Engineer: The surface this binder covers is mostly loops, with hydrophobic side chains lying near charged ones. The target is a bacterial dehydratase: MAKYWEDYQVGEKFTTPGRTISEGMINIIVGLAGFTLPIFWNEEEAKKTSFGTRIAPGRLTLLIMGGLEEQSGFWDEETMVALVGINKVRITSPLRAGDTIRVHGEVTEKRETRNPERGIIVHHSICKNQKEETVAETETAHLVKRKAGNG

The starting design is an 89-residue minibinder: MTDEELRESGLRIIGNFKGLFEVAVLRPKIDTEEMRKAARELVAKLEKQVDEAVKNGESLDDLQRRLNEQIDAFGERFFGFPLTAIYSM

Computed backbone of the complex, before any changes:
């Protein structure tokens, strides 16, 4: 049975699969985006820091979080219309190659729109690593079909 | 979570502060004794907080939040931005 906007509840939680970050992922996003801070791409410079090695740009974490949330099964492909926004982004711990991350989500708000066929679901996402440290937090909004619009 | 796991995580957070500070001072290429003294004082303060958190069985979430708030306040004071923002640069 399809899950419409009315079927989501404030306080409803989900948890995603885990994903291990590889050195290749870090290399790809640095090359793709053109990040210039040496801590993200220069191992010789990074190893001189207390980080001890290169760390992932925080935007890699954000990118992987999006994919994990889709893999969670929380969104219904028949009713999820679009990502509307990713807000209140905080990156709070570094990631290194070999770290595994997972997202814990919770619906925080439901909003009506001017289109009676669509509503917005807002959720808070906490990304944690294999040591249960928080790596990132976001507030994400999705546009979802409404039952009222079907009639 | 064990006492040792919590202590290890606390020490990693402090190490992250050291790394963030090291990166932050490279951009303006200005590093003052005032900044270095304040950084050493913050490290010592955070170490005491980790010890107390372990003693009191504090959750990692609460410890991480409390330590990062102080790290970010340090960044605001000396660099004009929350220090963990470096991860997003």
């Amino acid at each position: 049975m399809a899950k419409y906007w009315e079927d989501y509840q404030v306080g409803e939680k989900f948890t995603t699969p885990g994903r291990t970050i590889s050195e290749g992922m870090i290399n790809i996003i640095v090359g793709l985006a053109g990040f210039t801070l040496p801590i993200f791409w220069n191992e010789e410079e990074a190893k001189k820091t207390s980080f001890g090695t290169r760390i992932a740009p925080g935007r890699l974490t954000l990118l992987i979080m999006g994919g994990l949330e889709e893999q969670s099964g929380f969104w219904d492909e028949e009713t999820m219309v679009a990502l509307v926004g990713i807000n209140k982004v905080r990156i709070t711990s570094p990631l290194r190659a070999g770290d595994t991350i997972r997202v814990h989500g919770e619906v925080t708000e439901k909003r009506e729109t001017r289109n009676p066929e669509r509503g917005i679901i807002v959720h808070h996402s906490i990304c944690k690593n294999q040591k249960e440290e928080t790596v990132a937090e976001t507030e994400t909004a999705h546009l979802v079909k409404r039952k009222a619009g079907n009639g | 979570m064990t006492d040792e796991e919590l202590r290890e995580s606390g020490l990693r957070i402090i190490g992250n502060f050291k790394g963030l500070f090291e990166v932050a001072v490279l951009r303006p290429k200005i590093d003052t004794e005032e900044m270095r003294k304040a950084a050493r004082e913050l490290v010592a303060k955070l170490e005491k907080q980790v010890d107390e958190a372990v003693k009191n069985g504090e959750s990692l979430d609460d410890l991480q939040r409390r330590l990062n708030e102080q790290i970010d306040a340090f960044g605001e004071r000396f660099f004009g931005f929350p220090l963990t923002a470096i991860y997003s640069m």

Analyst: Its first, third and fourth helices make the contacts. Nothing here has been made or assayed; structures and binding outcomes alike are computed.

Engineer: Each variant is compared with the parent sequence, the best design so far. In the binder's first helix, Asn16 rests on target Pro94; in its third, Gln64 hydrogen-bonds to target Ser93 and the Thr134 backbone. True or false: p.Asn16Ile/p.Gln64Glu is predicted to bind less tightly than the parent.

Analyst: True, by a large margin, and no reliable pose emerges. Glutamate cannot donate hydrogen bonds as glutamine does, which may matter, but isoleucine could be equally responsible.

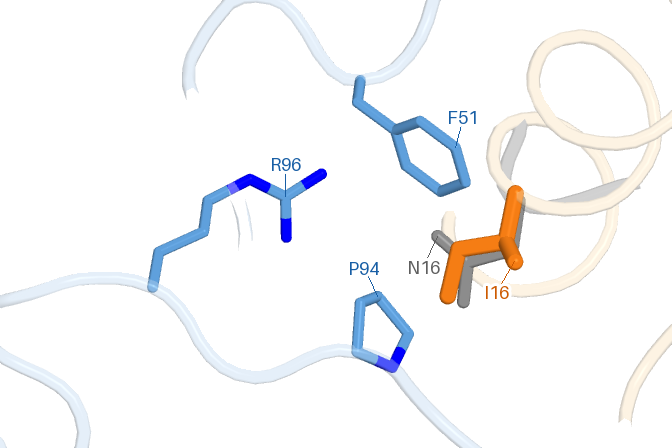
The p.Asn16Ile variant overlaid on the parent's pose near Phe51, Pro94 and Arg96, with old side chains gray, new ones orange and target residues blue. Only one of the repeated predictions is pictured each time, with dashes for its possible hydrogen bonds; a bond that most other predictions lack is treated as absent in the text.

Engineer: I'm deciding whether to order p.Arg12Glu/p.Tyr87Glu/p.Ser88Leu. Arg12 forms a salt bridge with target Glu133. In the fourth helix, Tyr87 nestles among target Phe51, Ile55 and Ile91 through Pro94, while Ser88's backbone bonds to target Arg59. Better or worse?

Analyst: Far worse, as predicted, with no dependable placement. Likely costs are an acid facing Glu133 and a charge replacing a well-packed ring.

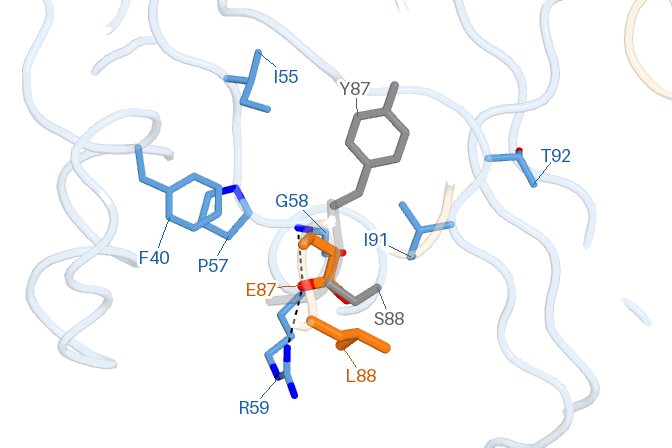
Substitutions p.Tyr87Glu/p.Ser88Leu near target Ile55, Gly58, Arg59 and Ile91.

Engineer: Would p.Glu22Leu/p.Asp61Tyr/p.Asn68Glu be expected to raise or lower binding? Glu22 hydrogen-bonds to target Ser50, Asp61 pairs with target Lys128, and Asn68, in the third helix, bonds to the target's Thr92 backbone.

Analyst: Lower it sharply, most likely. The binder's position becomes uncertain. Three polar links are disturbed together, so their costs cannot be separated.

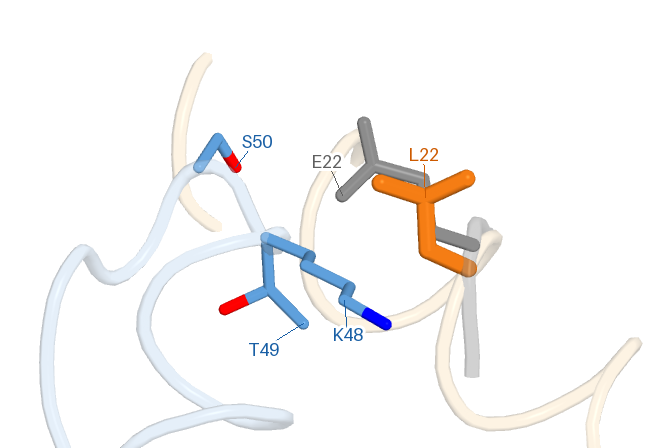
Substitution p.Glu22Leu beside target Lys48, Thr49 and Ser50.

Engineer: Ser9 hydrogen-bonds to target Glu133, Arg27 lies against target Leu37, and Thr84 grazes target Ile91. If the binder carried p.Ser9Gln/p.Arg27Ile/p.Thr84Val, would binding get stronger?

Analyst: No, it is predicted to weaken greatly, and the complex is too uncertain to read. Glutamine may be too long to reproduce serine's bond.

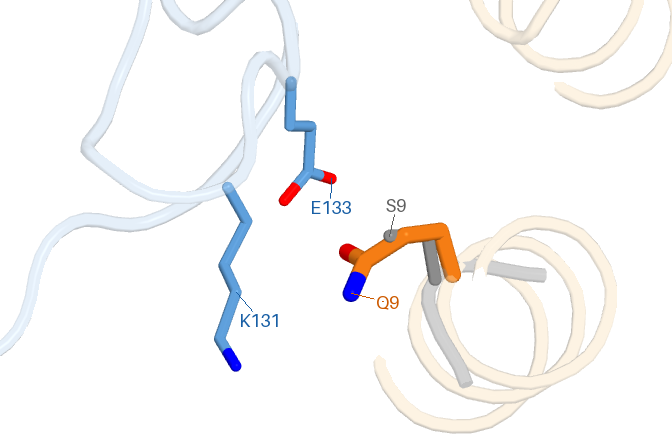
Substitution p.Ser9Gln near target Lys131 and Glu133.

Engineer: Does p.Ser9Lys/p.Asn68Glu/p.Tyr87Phe improve on the parent? It alters the binder's partners for target Glu133, Thr92 and the pocket beside Phe51.

Analyst: No, predicted binding declines steeply, without a credible pose. Lysine near Glu133 looks attractive, but any such benefit evidently fails to rescue this combination.

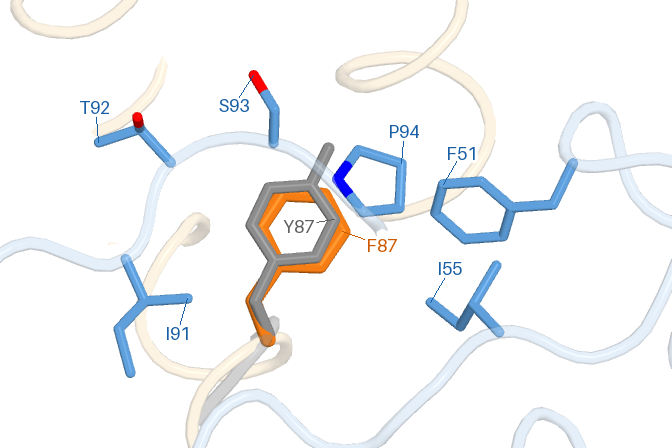
Substitution p.Tyr87Phe among target Phe51, Ile55, Ile91 and Pro94.

Engineer: Ile30 sits in a binder loop without lasting target contact, and Asn68 has its bond to target Thr92. Does p.Ile30Lys/p.Asn68Leu hold on more tightly?

Analyst: Seemingly yes, in the prediction, and it becomes the parent. Leu68 trades the hydrogen bond for packing against Thr92, whose methyl group may suit a nonpolar neighbor. Lys30 makes no steady contact, though it could help indirectly.

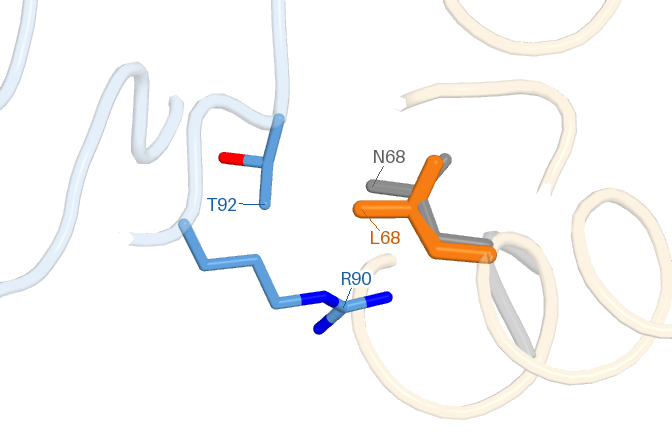
Substitution p.Asn68Leu beside target Arg90 and Thr92.

Engineer: Met1 brushes target Lys131 and Glu132, first-helix Gly15 skims target Ser50, and Leu68 leans on Thr92. True or false: p.Met1Gln/p.Gly15Lys/p.Leu68Val binds less tightly than the parent.

Analyst: False; it is predicted to bind more tightly, and all three carry forward. Lys15 now packs against Ser50, Val68 keeps the Thr92 contact, and Gln1 has no regular partner. Replacing glycine may both add contact and steady the helix, though its share is not isolated.

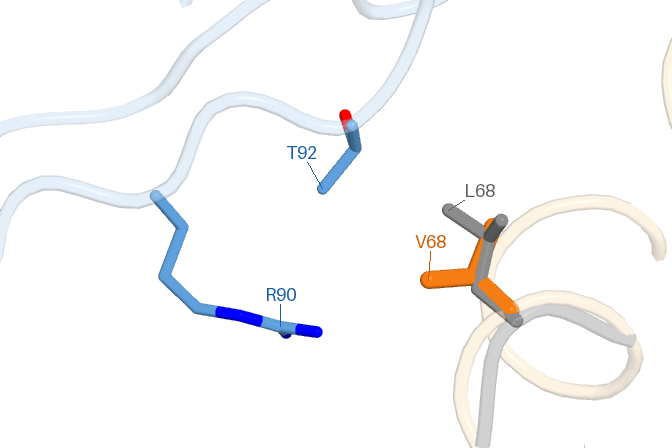
Substitution p.Leu68Val beside target Arg90 and Thr92.

Engineer: Is p.Ser9Ala/p.Lys15Ser/p.Gln64Ala a better or worse one to order? It shortens the side chains meeting target Glu133, Ser50, and Ser93 with Thr134, respectively.

Analyst: Worse; predicted binding drops. Ala9 and Ser15 scarcely reach their partners, Ala64 loses steady contact, and the binder's Leu60 comes away from target Glu132 and Glu133. The trimmed side chains probably leave this stretch undersupported.

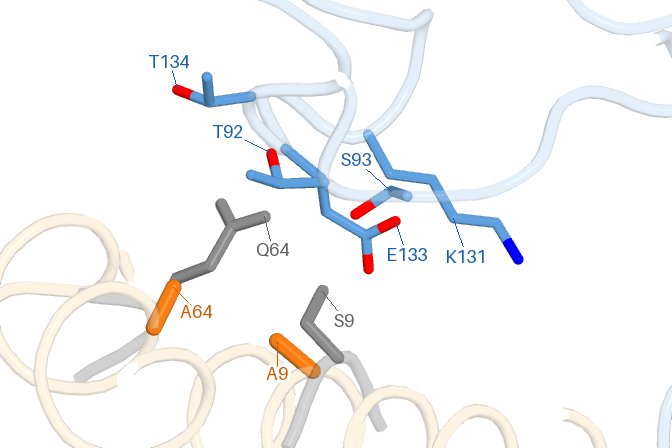
Substitutions p.Ser9Ala/p.Gln64Ala near target Ser93, Glu133 and Thr134.

Engineer: Lys18 lightly touches target Ser50, Asp61 pairs with target Lys128, and Tyr87 occupies its pocket. Would p.Lys18Tyr/p.Asp61Ser/p.Tyr87Phe raise or lower binding?

Analyst: Lower it, the prediction says. Phe87 preserves tyrosine's contacts, including the backbone bond to target Gly58, and Tyr18 remains marginal. Ser61 forfeits the salt bridge, the most visible explanation, although tyrosine's missing hydroxyl could also count.

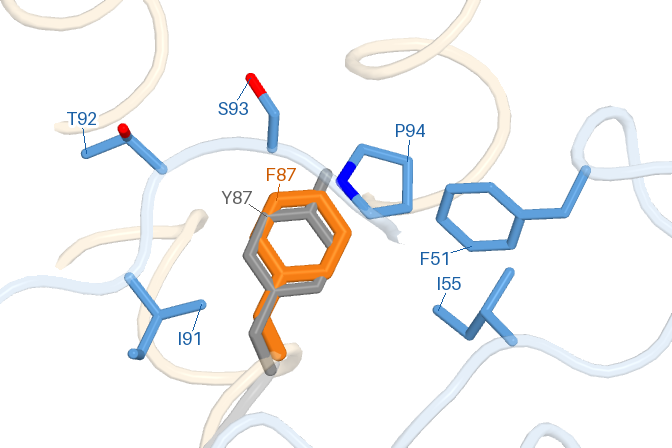
Substitution p.Tyr87Phe with target Phe51, Ile55 and Ile91 through Pro94.

Engineer: Arg12 bridges to target Glu133 but sits near the like charges of target Arg96 and Lys131. Thr84 skirts target Arg90 through Thr92, and Ser88 bonds to target Arg59. Would p.Arg12Tyr/p.Thr84Ile/p.Ser88Ala strengthen binding?

Analyst: No, the modelled binding is much weaker, with no trustworthy arrangement. Both variants lacking Arg12 fare badly, suggesting that its salt bridge outweighs the nearby repulsion.

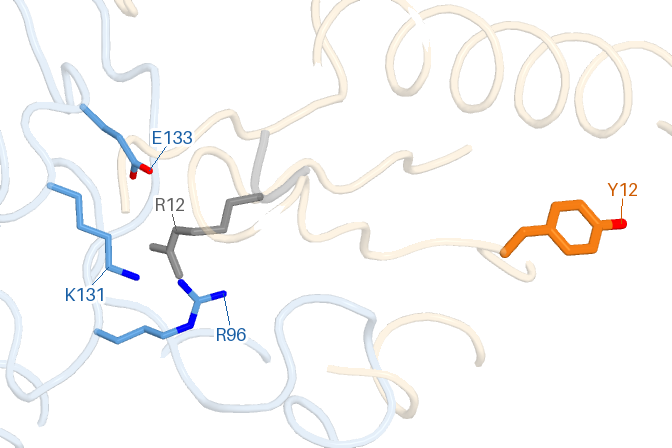
The p.Arg12Tyr variant overlaid on the parent's pose near target Arg96, Lys131 and Glu133.

Engineer: Glu22 bonds to target Ser50, and Gln64 to target Ser93 and Thr134. Is binding improved with p.Glu22Asp/p.Gln64Glu?

Analyst: No, it declines greatly in the prediction. Asp22 retains the Ser50 bonds and packs against target Thr49. Glu64 bonds to Thr134 but loses Ser93 and presses against target Glu133. Putting two acids together may be the cost, consistent with the earlier Glu64 variant.

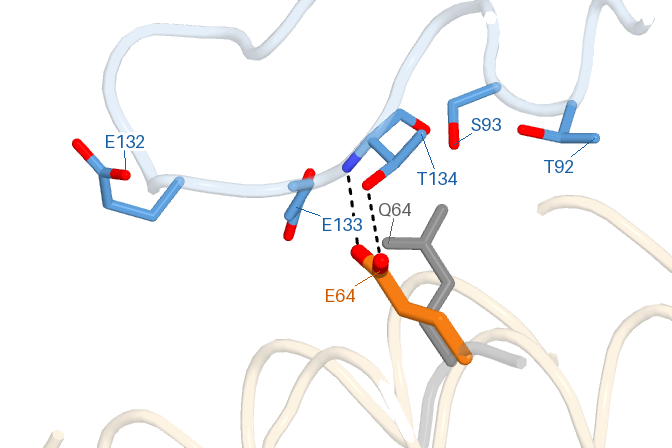
Substitution p.Gln64Glu near target Ser93, Glu132, Glu133 and Thr134.

Engineer: Ala39, in the second helix, has no steady target contact. Leu60 rests on target Glu132 and Glu133, and Asp61 pairs with Lys128. Does p.Ala39Leu/p.Leu60Phe/p.Asp61Glu grip more tightly?

Analyst: Seemingly not; its predicted grip loosens drastically, and the pose is unresolved. Every side chain grows, so crowding at the interface or within the binder is plausible.

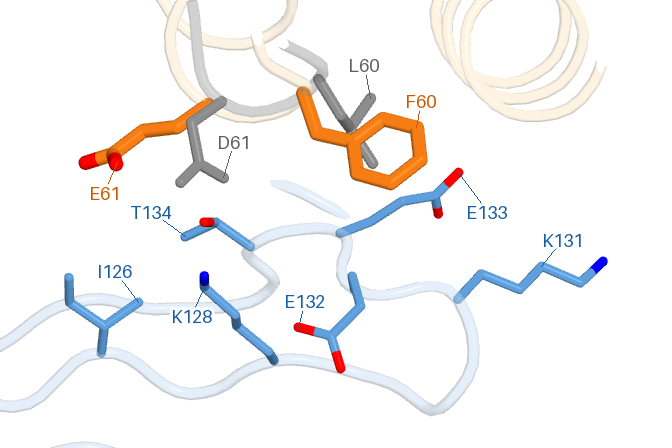
Substitutions p.Leu60Phe/p.Asp61Glu near target Lys128, Glu132 and Glu133.

Engineer: Ser9 bonds to target Glu133, first-helix Val23 meets target Leu37 and Ile39, and Thr84 is at the fringe, by target Ile91. True or false: p.Ser9Tyr/p.Val23Leu/p.Thr84Ile binds less tightly.

Analyst: True, far less tightly, as modelled. Tyr9 bonds to the Thr134 backbone instead, Leu23 swaps Leu37 for Phe51, and Ile84 packs on Thr92. The binder's Asp61 gains a bond to Thr134, but its Leu60, Gln64 and Val68 each lose packing. The added bulk may unseat the third helix.

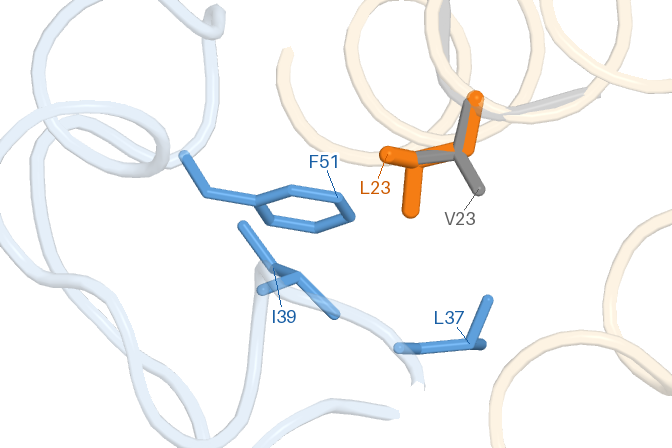
Substitution p.Val23Leu among target Leu37, Ile39 and Phe51.

Engineer: Suppose I order p.Gln64Ser/p.Thr84Ser/p.Ser88Leu. Gln64 holds target Ser93 and Thr134, Thr84 is peripheral, and Ser88 bonds to target Arg59. Better or worse?

Analyst: Worse, according to the prediction. Leu88 keeps its backbone bond and adds packing on target Gly58 and Ile91, while Ser84 stays peripheral. Ser64 appears too short to reach its partners, a loss that may outweigh leucine's gains.

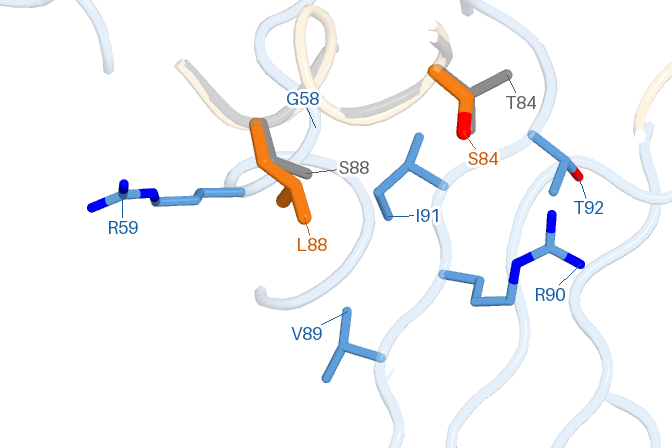
Substitutions p.Thr84Ser/p.Ser88Leu near target Gly58, Arg59 and Ile91.

Engineer: Val68 contacts target Thr92, and the binder's terminal Met89 lies against target Leu37. Would p.Val68Phe/p.Met89Pro raise or lower binding?

Analyst: A large drop is expected. Phe68 still meets Thr92, while Pro89 leaves Leu37 and takes over Ser88's backbone bond to target Arg59. The Val23 contact with target Leu37 and the Gln64 bond to target Ser93 also vanish. Either the bulky ring or the rigid proline might shift the binder.

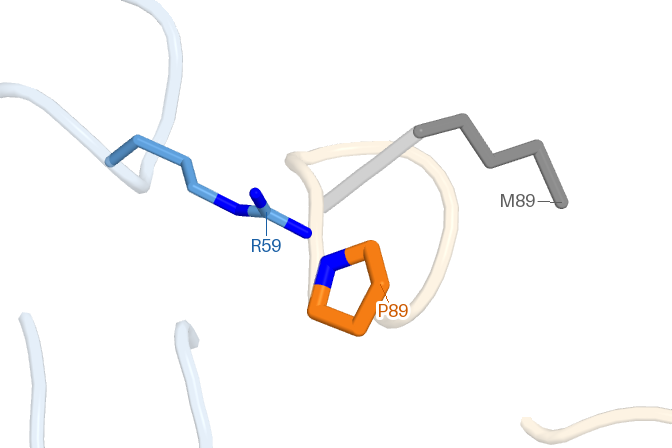
Substitution p.Met89Pro near target Arg59, with the old binder overlaid on the new pose.

Engineer: Lys15 rests on target Ser50, Val68 on target Thr92, and Thr84 grazes the loop alongside. Would binding get stronger with p.Lys15Glu/p.Val68Ile/p.Thr84Ser?

Analyst: No, it is predicted to weaken. Ile68 keeps its contact and Ser84 just brushes target Ile91, but Glu15 hardly reaches Ser50. As with Ser15, losing lysine's packing may contribute.

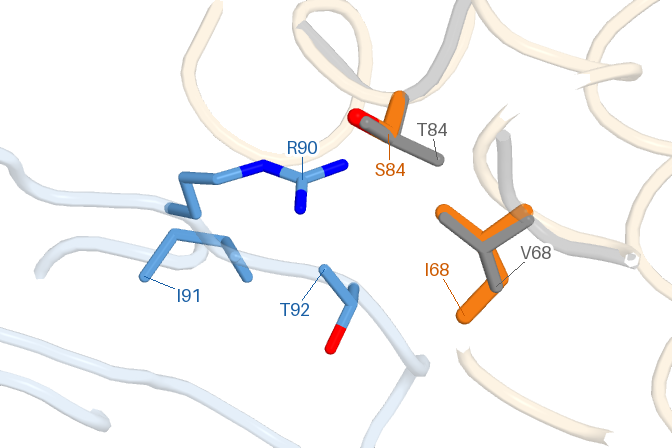
Substitutions p.Val68Ile/p.Thr84Ser near target Arg90, Ile91 and Thr92.

Engineer: Gln1 at the terminus, and Leu26 and Pro28 in the first helix, all lack steady target contacts. Does p.Gln1Met/p.Leu26Lys/p.Pro28Glu improve on the parent?

Analyst: Yes, predicted binding improves greatly, and all three are kept. Lys26 forms a new salt bridge with target Glu45, and the restored Met1 brushes target Lys131. Glu28 has no steady partner, but removing proline may regularize the helix. The bridge is the clearest change, though it cannot be credited alone.

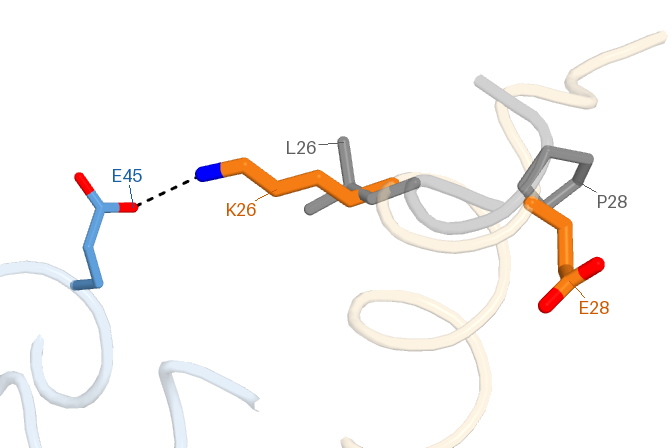
Substitutions p.Leu26Lys/p.Pro28Glu, with target Glu45.

Engineer: Which design is best overall?

Analyst: That last variant: MTDEELRESGLRIIKNFKGLFEVAVKREKKDTEEMRKAARELVAKLEKQVDEAVKNGESLDDLQRRLVEQIDAFGERFFGFPLTAIYSM

It differs from the start by p.Gly15Lys/p.Leu26Lys/p.Pro28Glu/p.Ile30Lys/p.Asn68Val. It is predicted to bind far better, and its interface is modelled with confidence.

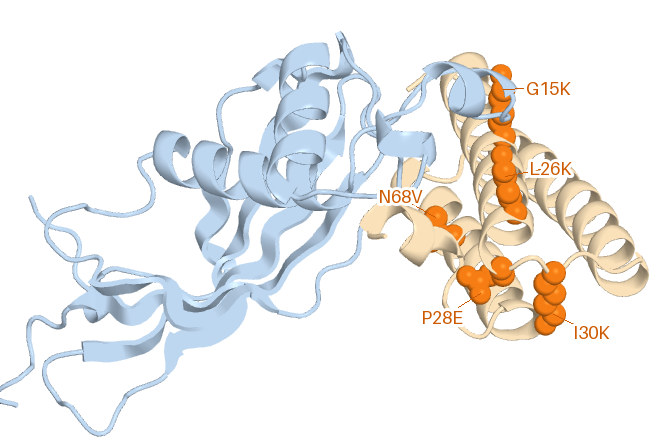
The final complex, target pale blue and binder pale orange, with side chains that differ from the start as orange spheres.

Engineer: What does this target want from a binder?

Analyst: The predictions favor an aromatic ring at binder position 87, seated among target Phe51, Ile55 and Ile91 through Pro94. They favor modest nonpolar side chains around it: Leu20 on target Phe51, Val23 on target Leu37 and Ile39, and Val68 on target Thr92.

They also favor matched charges, with binder Arg12 facing target Glu133, Lys26 facing target Glu45, and Asp61 facing target Lys128. Binder Ser9 supplies a short hydrogen bond to Glu133, Gln64 a neutral reach to target Ser93 and Thr134, and Glu22 and Lys15 hold target Ser50.

They disfavor acids at binder positions 12, 64 and 87, shortening Gln64, and extra bulk at 9, 23 or 60. Since every variant combines substitutions, each of these preferences is an inference.